A minibinder for a Deinococcus sporulation/spore germination protein

An arginine on a loop of the target, the sporulation/spore germination protein of Deinococcus peraridilitoris, meets the 71-residue starting minibinder in several ways at once: with its charge, its long side chain and its backbone. All structures here, and every gain, loss or tie, are computed rather than measured.

Target sequence: MHEPARRGSAYHEGVTDRLRRLLALLTLLAGVTASAQATTAVKLYLTAMGNGPGKQIGCGDRLVSLSRTLPFTRTPLRAALTALLESRPSSPKVYNVFERSSLRVERIDLRGGNAVVRLSGQLVLGGVCDYPRVTGQLQATARQFPSVRAACFFVDGVPLEQLLDESGRRLPVDVCTSRVRR

Starting binder sequence: MEKIELELELKGKKYKATAQAAEVPGVALITLDTGEAYMLELDDIKAYKVNDESVKPFSFKVEGDTVILEE

Predicted complex (target, then binder):
């Protein structure tokens, strides 16, 4: 009388066909999947001293990028920031402001393009010219990703702006997060 | 690289989006007009919010030209 197989056939064909065709079309243009290992490419932004290419950031300094190929990750922002914090360039003309610091990435939250990056450890600064280096290296490295329109950084719960402020003022803990939400 | 227009639905809200192949086989990258992105692992039927460690993975289904994320 009633045939139950009718329902099963329609369900199986409808669920994945559009997505399978979408994926097949996309992978044809990306090339063949013969690669043995999956990777992701990120940029680390470092400080270069003197004249040359890159964005000027003050004190005669400029930002330059260094490309890295890393293992594939769903959190390339964490991977890029971790690699930046650990980078020790050997060139005398390229400087990582974090080379004397012991920082690590604890957590990254992202809301509406606003990243909140929580760091832990010790930030070591040599002088006031390090302030634009810290900000420039972190911001450029974080904002390379289209999903990151803005970024706010904390070290052990302290907003980065407070750590870079020698005035003795107490800044509100939301000094950055309240500004980027506007 | 070729991008395909579609909609993404999350928590009952629809967003304009584009899809493209990731550099990993079986993974699609969906980018919303808000700038937020999701990686869909098609074999496992899982979706991951890119760069947001506070968000647990979703399951997903496809209805017409809409990808629906489900917690």
């Amino acid at each position: 009388m009633h045939e139950p197989a009718r329902r099963g056939s329609a369900y199986h064909e409808g669920v994945t066909d559009r997505l399978r065709r979408l994926l097949a079309l996309l992978t044809l243009l990306a090339g063949v999947t013969a690669s043995a290992q999956a990777t992701t490419a990120v940029k680390l932004y470092l400080t270069a001293m003197g004249n040359g290419p890159g964005k000027q950031i003050g004190c005669g300094d400029r930002l330059v990028s260094l490309s890295r190929t890393l293992p594939f990750t769903r959190t390339p922002l964490r991977a890029a920031l971790t690699a930046l914090l650990e980078s020790r360039p050997s060139s005398p003309k390229v400087y990582n402001v974090f080379e004397r610091s012991s920082l690590r990435v604890e957590r990254i939250d992202l809301r509406g393009g606003n990243a909140v990056v929580r760091l832990s450890g010790q930030l070591v600064l040599g002088g006031v010219c390090d302030y634009p280096r810290v900000t420039g290296q972190l911001q450029a490295t974080a904002r390379q990703f289209p999903s990151v329109r803005a970024a706010c950084f904390f070290v052990d719960g302290v907003p980065l702006e407070q750590l870079l402020d020698e005035s003795g003022r107490r800044l509100p803990v939301d000094v950055c997060t309240s500004r980027v939400r506007r | 690289m070729e991008k395909i227009e579609l909609e993404l639905e999350l928590k009952g809200k629809k967003y304009k989006a584009t899809a493209q192949a990731a550099e990993v086989p079986g993974v699609a990258l969906i980018t919303l007009d808000t700038g937020e992105a999701y990686m869909l692992e098609l074999d496992d039927i899982k979706a991951y919010k890119v760069n947001d460690e506070s968000v647990k993975p979703f399951s997903f289904k496809v209805e017409g030209d809409t990808v629906i994320l489900e917690e």

That residue is the target's Arg74. It forms a salt bridge with binder Glu41, lies against binder Met39 and Tyr48, and shares a backbone hydrogen bond with binder Asn51. The binder loop containing Asn51 runs on past target Leu77, Arg78, Ile108 and Leu110, while binder Ile4, Ala21 and Leu42 rest on leucines of a target helix. Each variant below alters the running best, initially this starting binder.

It seems from the prediction that the Glu41Gln, Asn51Ser, Asp52Pro variant binds much less strongly than the running best. It cannot be placed reliably on the target, so we reason from the old contacts. Glutamine removes the charge that pairs with target Arg74, serine may be too short for Asn51's hydrogen bond to the backbone of target Leu77, and proline constrains the loop beside target Leu110. Any of these could be responsible.

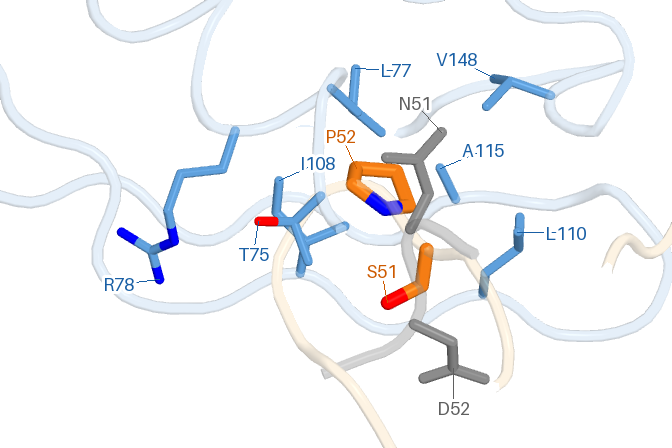
Asn51Ser and Asp52Pro laid onto the earlier pose near target Leu77, Ile108 and Leu110, with old side chains gray, new ones orange and target residues blue. Each close-up shows one of several predicted models, with close polar atoms joined by dashes; the text counts only contacts that most of the models share.

Against the target, the Ala19Phe, Gly26Tyr, Asn51Val form is predicted to perform far worse, again with no trustworthy pose. Binder Ala19 only grazes target Leu22 and Gly26 has no lasting contact, so both rings enter largely unused positions. Valine cannot make Asn51's side-chain hydrogen bond to target Leu77, a plausible cost, though the rings may also contribute.

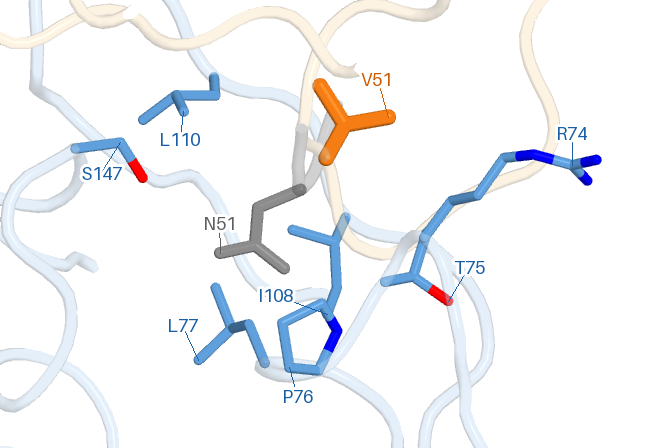
Asn51Val laid onto the earlier pose, with target Arg74, Pro76 and Leu77.

For Glu36Ala, the computed call is no difference, and the running best stands. This strand glutamate brushes target Gly112, Gly113 and Ser147, while alanine keeps only a faint touch on Ser147. A carboxylate without a firm partner apparently costs little to remove.

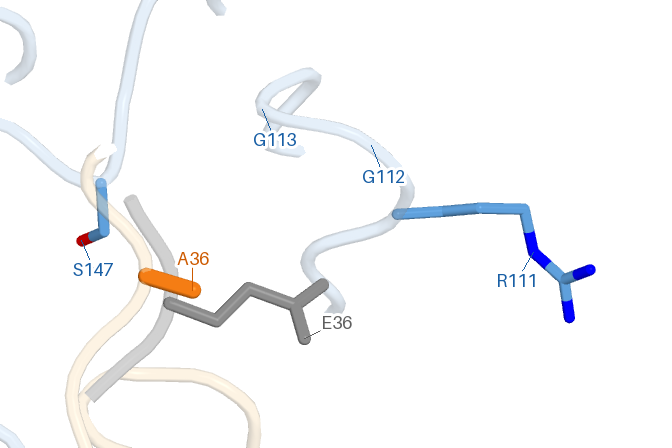
Glu36Ala with target Gly112, Gly113 and Ser147.

When it comes to Glu41Asp, predicted binding gets worse. The new pose is uncertain, but this single substitution is informative: aspartate keeps the charge and is one methylene shorter. The salt bridge from this strand to target Arg74 probably depends on glutamate's reach.

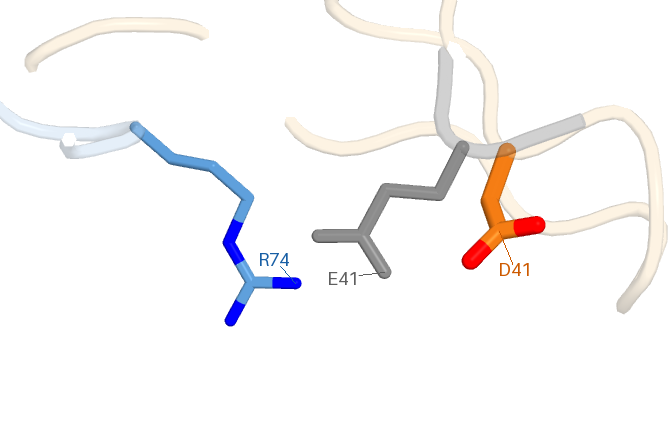
Glu41Asp with target Arg74.

The Glu41Asp, Asp52Asn variant also seems, by prediction, to bind less strongly than the running best. Binder Asp52 sits near the like charge of target Asp109 and hydrogen-bonds to the backbone of target Leu110. Asparagine could remove the repulsion while keeping the bond, but no dependable pose shows this. Since Glu41Asp loses on its own, Asp52Asn cannot be judged separately.

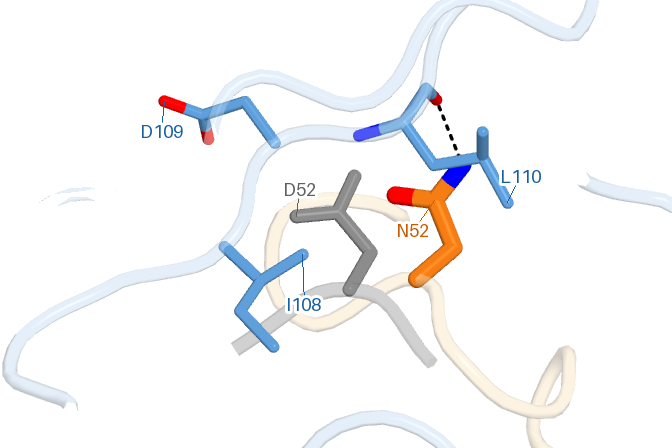
Asp52Asn with target Ile108, Asp109 and Leu110.

The Val24Ile, Asn51Leu, Glu53Tyr form is expected to perform far worse, and its placement is unresolved. Isoleucine modestly enlarges a loop contact with target Ala38 and Phe72. Leucine resembles Asn51 in size but lacks its amide, and tyrosine gives up Glu53's salt bridge to target Arg78. Losing those polar groups is the likelier explanation, although nothing isolates them.

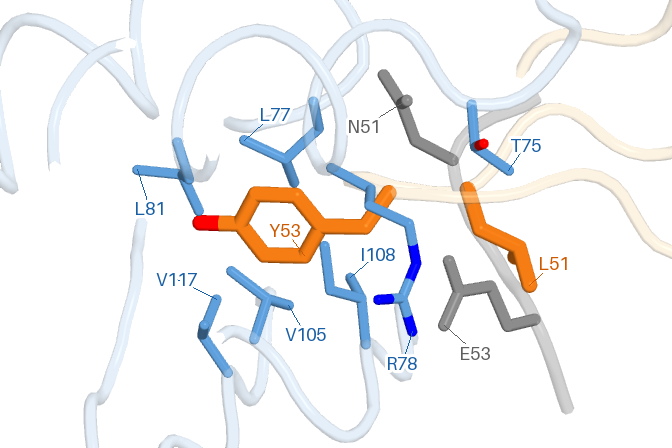
Glu53Tyr and Asn51Leu laid onto the earlier pose, with target Leu77, Arg78 and Ile108.

For Val24Met, the computed call is better, and it becomes the running best. Methionine lies against target Ala38 and Phe72 as valine does, and binder Ala22 now meets Phe72 too. A longer, flexible hydrophobic side chain may let this loop settle more closely around the aromatic ring.

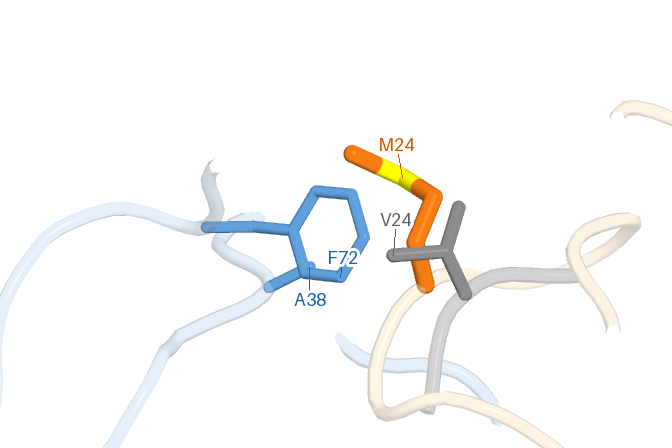
Val24Met with target Ala38 and Phe72.

With Lys49Glu and Glu53Gln, predicted binding gets much worse, and no convincing pose emerges. Binder Lys49 donates a hydrogen bond to the backbone of target Leu110, which glutamate's side chain cannot do. Glutamine preserves Glu53's length but removes the charge facing target Arg78. Either loss could account for the result.

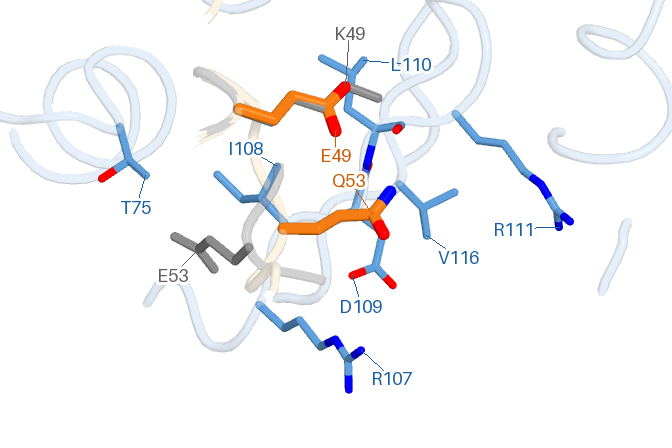
Glu53Gln and Lys49Glu laid onto the earlier pose, with target Ile108, Asp109 and Leu110.

It seems that the Val50Trp, Ser54Trp variant binds far less strongly in the model. These small loop residues rest on target Pro76 and Asp109, respectively. Tryptophans may crowd the fit or distort the loop between them, but without a reliable pose that remains a guess.

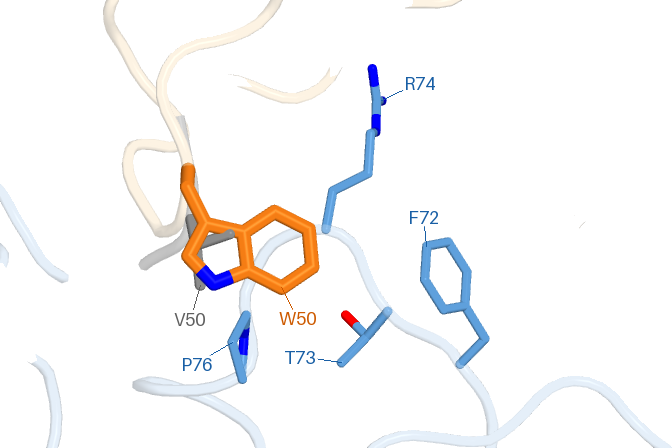
Val50Trp with target Phe72, Arg74 and Pro76.

Against the target, the Pro25Asp, Leu42Glu, Val50Leu form is predicted to perform far worse. Leu50 keeps the contact with target Pro76. However, Asp25 only skims target Val32, Thr33 and Ala34, where proline sits against Ala34, and Glu42 loses leucine's hold on target Leu23 and Leu26. Charges beside this largely nonpolar stretch may be costly together, but their shares cannot be separated here.

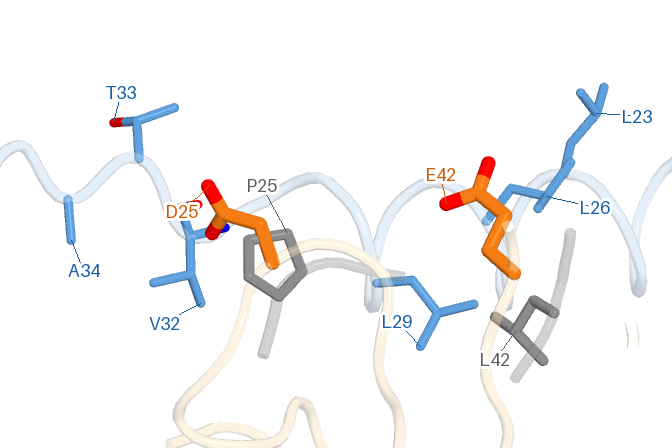
Pro25Asp and Leu42Glu with target Leu23, Leu26 and Ala34.

For Gln20Glu, Ile45Gly and Val55Ala, the computed call is better, and all three are carried forward. Binder position 20 just grazes target Leu26 before and after, and the other two make no sustained contact. Elsewhere, binder Ser54 gains a hydrogen bond to target Asp109, while Pro25 loses its contact with target Ala34. The effect may be indirect; the contacts do not identify its source.

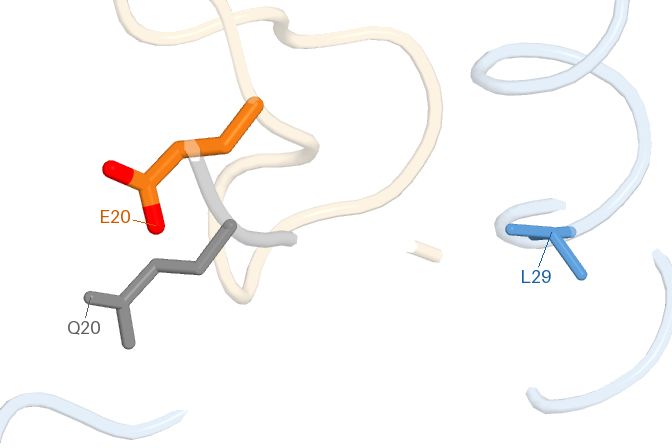
Gln20Glu with target Leu29.

When it comes to Glu23Asp, Leu42Ala and Val50Arg, predicted binding gets worse. Binder position 23 remains a marginal contact, and Arg50 still lies against target Pro76. The pose moves, with Ala42 meeting target Leu29 instead of Leu23 and Thr27. Binder Ala21 leaves target Leu26, and Met39 leaves target Arg74. This wider loosening may explain the decline, whichever substitution causes it.

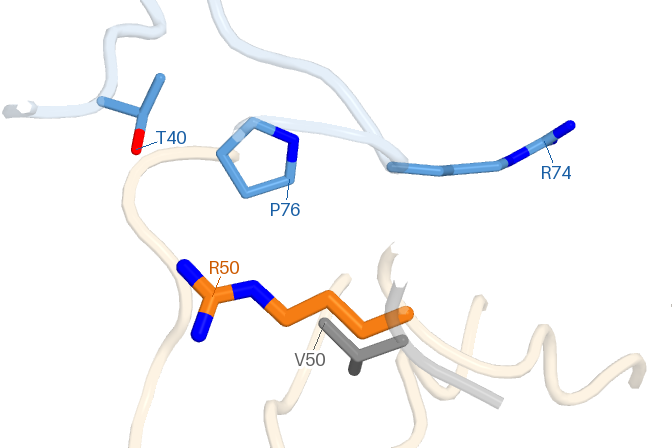
Val50Arg with target Thr40, Arg74 and Pro76.

The Glu23Asn, Glu36Asp variant seems to bind more strongly in the prediction and becomes the running best. Binder Glu23 only brushes target Thr39 and its neighbors, whereas Asn23 hydrogen-bonds to Thr39 through both backbone and side chain. An amide can donate as well as accept, which suits a threonine on a strand. Asp36 stays marginal beside target Ser147, and binder Glu53 gains packing against target Arg78. Asn23 is the likelier contributor, though it is not tested alone.

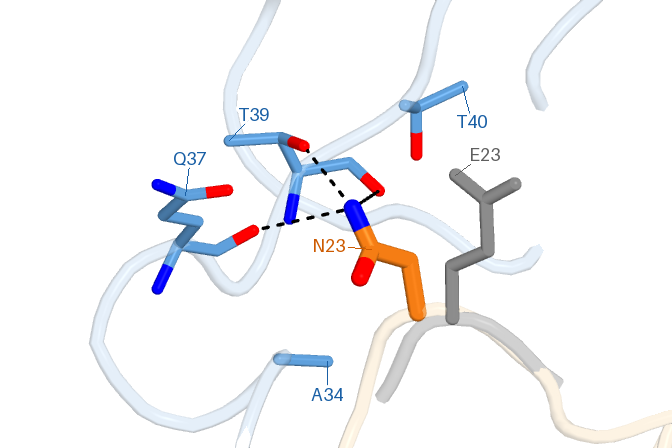
Glu23Asn with target Gln37, Thr39 and Thr40.

Against the target, the Leu42Glu form is predicted to perform on a par with the running best and is not kept. Glutamate abandons leucine's contacts with target Leu23 and Thr27. The pose shifts, separating binder Pro25 from target Gly31 and Val62 from target Leu19. The contacts do not explain the tie, but it shows that Leu42 is dispensable in this background and cautions against blaming Leu42Glu alone for the earlier loss.

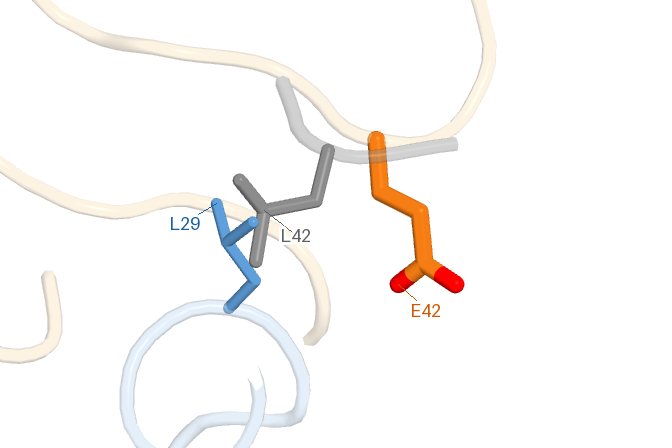
Leu42Glu with target Leu29, showing the old binder laid onto the new pose.

For Ile4Tyr and Glu53Trp, the computed call is far worse, with no credible placement. Tyrosine puts a larger, polar-tipped ring where binder Ile4 fits against target Leu22 and Leu26. Tryptophan removes the salt bridge to target Arg78 and the carboxylate that hydrogen-bonds to the backbone of target Ile108. Every Glu53 replacement so far loses heavily, but always alongside other substitutions.

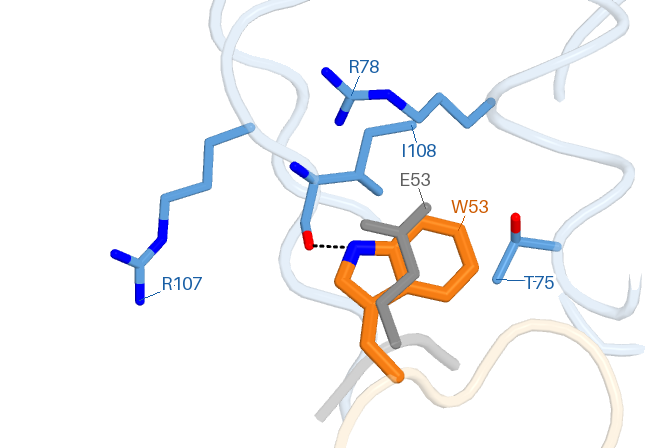
Glu53Trp with target Thr75, Arg78 and Ile108.

With Leu29Thr, predicted binding gets better, and the substitution is kept. Neither residue at this binder strand position makes lasting contact with the target, and binder Glu53 actually loses its packing against target Ile108. Threonine generally favors strands, so it may help the binder's own fold, but the contacts leave the gain unexplained.

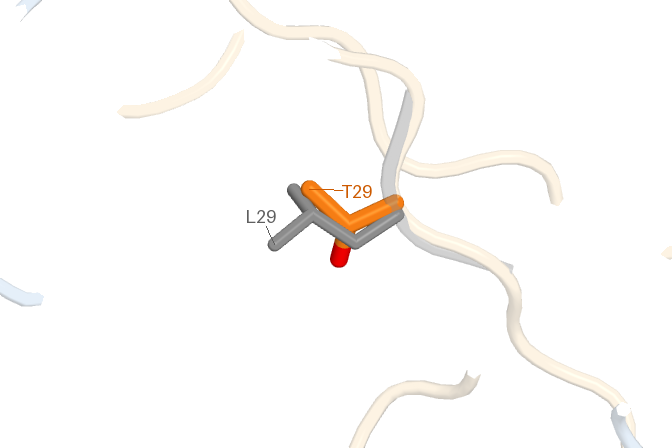
Leu29Thr, with no target residue close enough to be drawn.

This last variant is the overall best, predicted to bind far better than the start and with a confidently modelled interface. It carries Gln20Glu, Glu23Asn, Val24Met, Leu29Thr, Glu36Asp, Ile45Gly and Val55Ala.

Final binder sequence: MEKIELELELKGKKYKATAEAANMPGVATITLDTGDAYMLELDDGKAYKVNDESAKPFSFKVEGDTVILEE

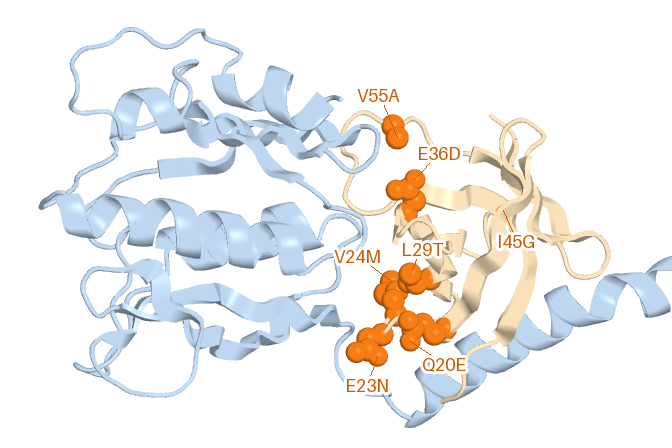
The final complex, with the target pale blue, the binder pale orange and side chains that differ from the start as orange spheres.

The predictions favor a binder that meets the target's arginines with glutamates: Glu41 for target Arg74, supported by binder Met39 and Tyr48, and Glu53 for target Arg78. They also favor Asn51, which hydrogen-bonds to the target backbone at Arg74 and Leu77. The evidence is direct for position 41, while positions 51 and 53 change only in combinations.

Nearby, the models prefer methionine at binder position 24 against target Ala38 and Phe72, and probably asparagine at 23 for target Thr39. Binder Ile4, Leu6, Ala21 and Val62 provide aliphatic cover for the target's helical leucines, and Gly35 pairs with the backbone of target Ser147. Positions 36 and 42 tolerate some change, and threonine is favored at 29, away from the contact surface.

The predictions argue against shortening Glu41 and, less conclusively, against removing Asn51's amide or Glu53's charge, or putting proline or bulky aromatic side chains into the binder loop from Val50 to Ser54.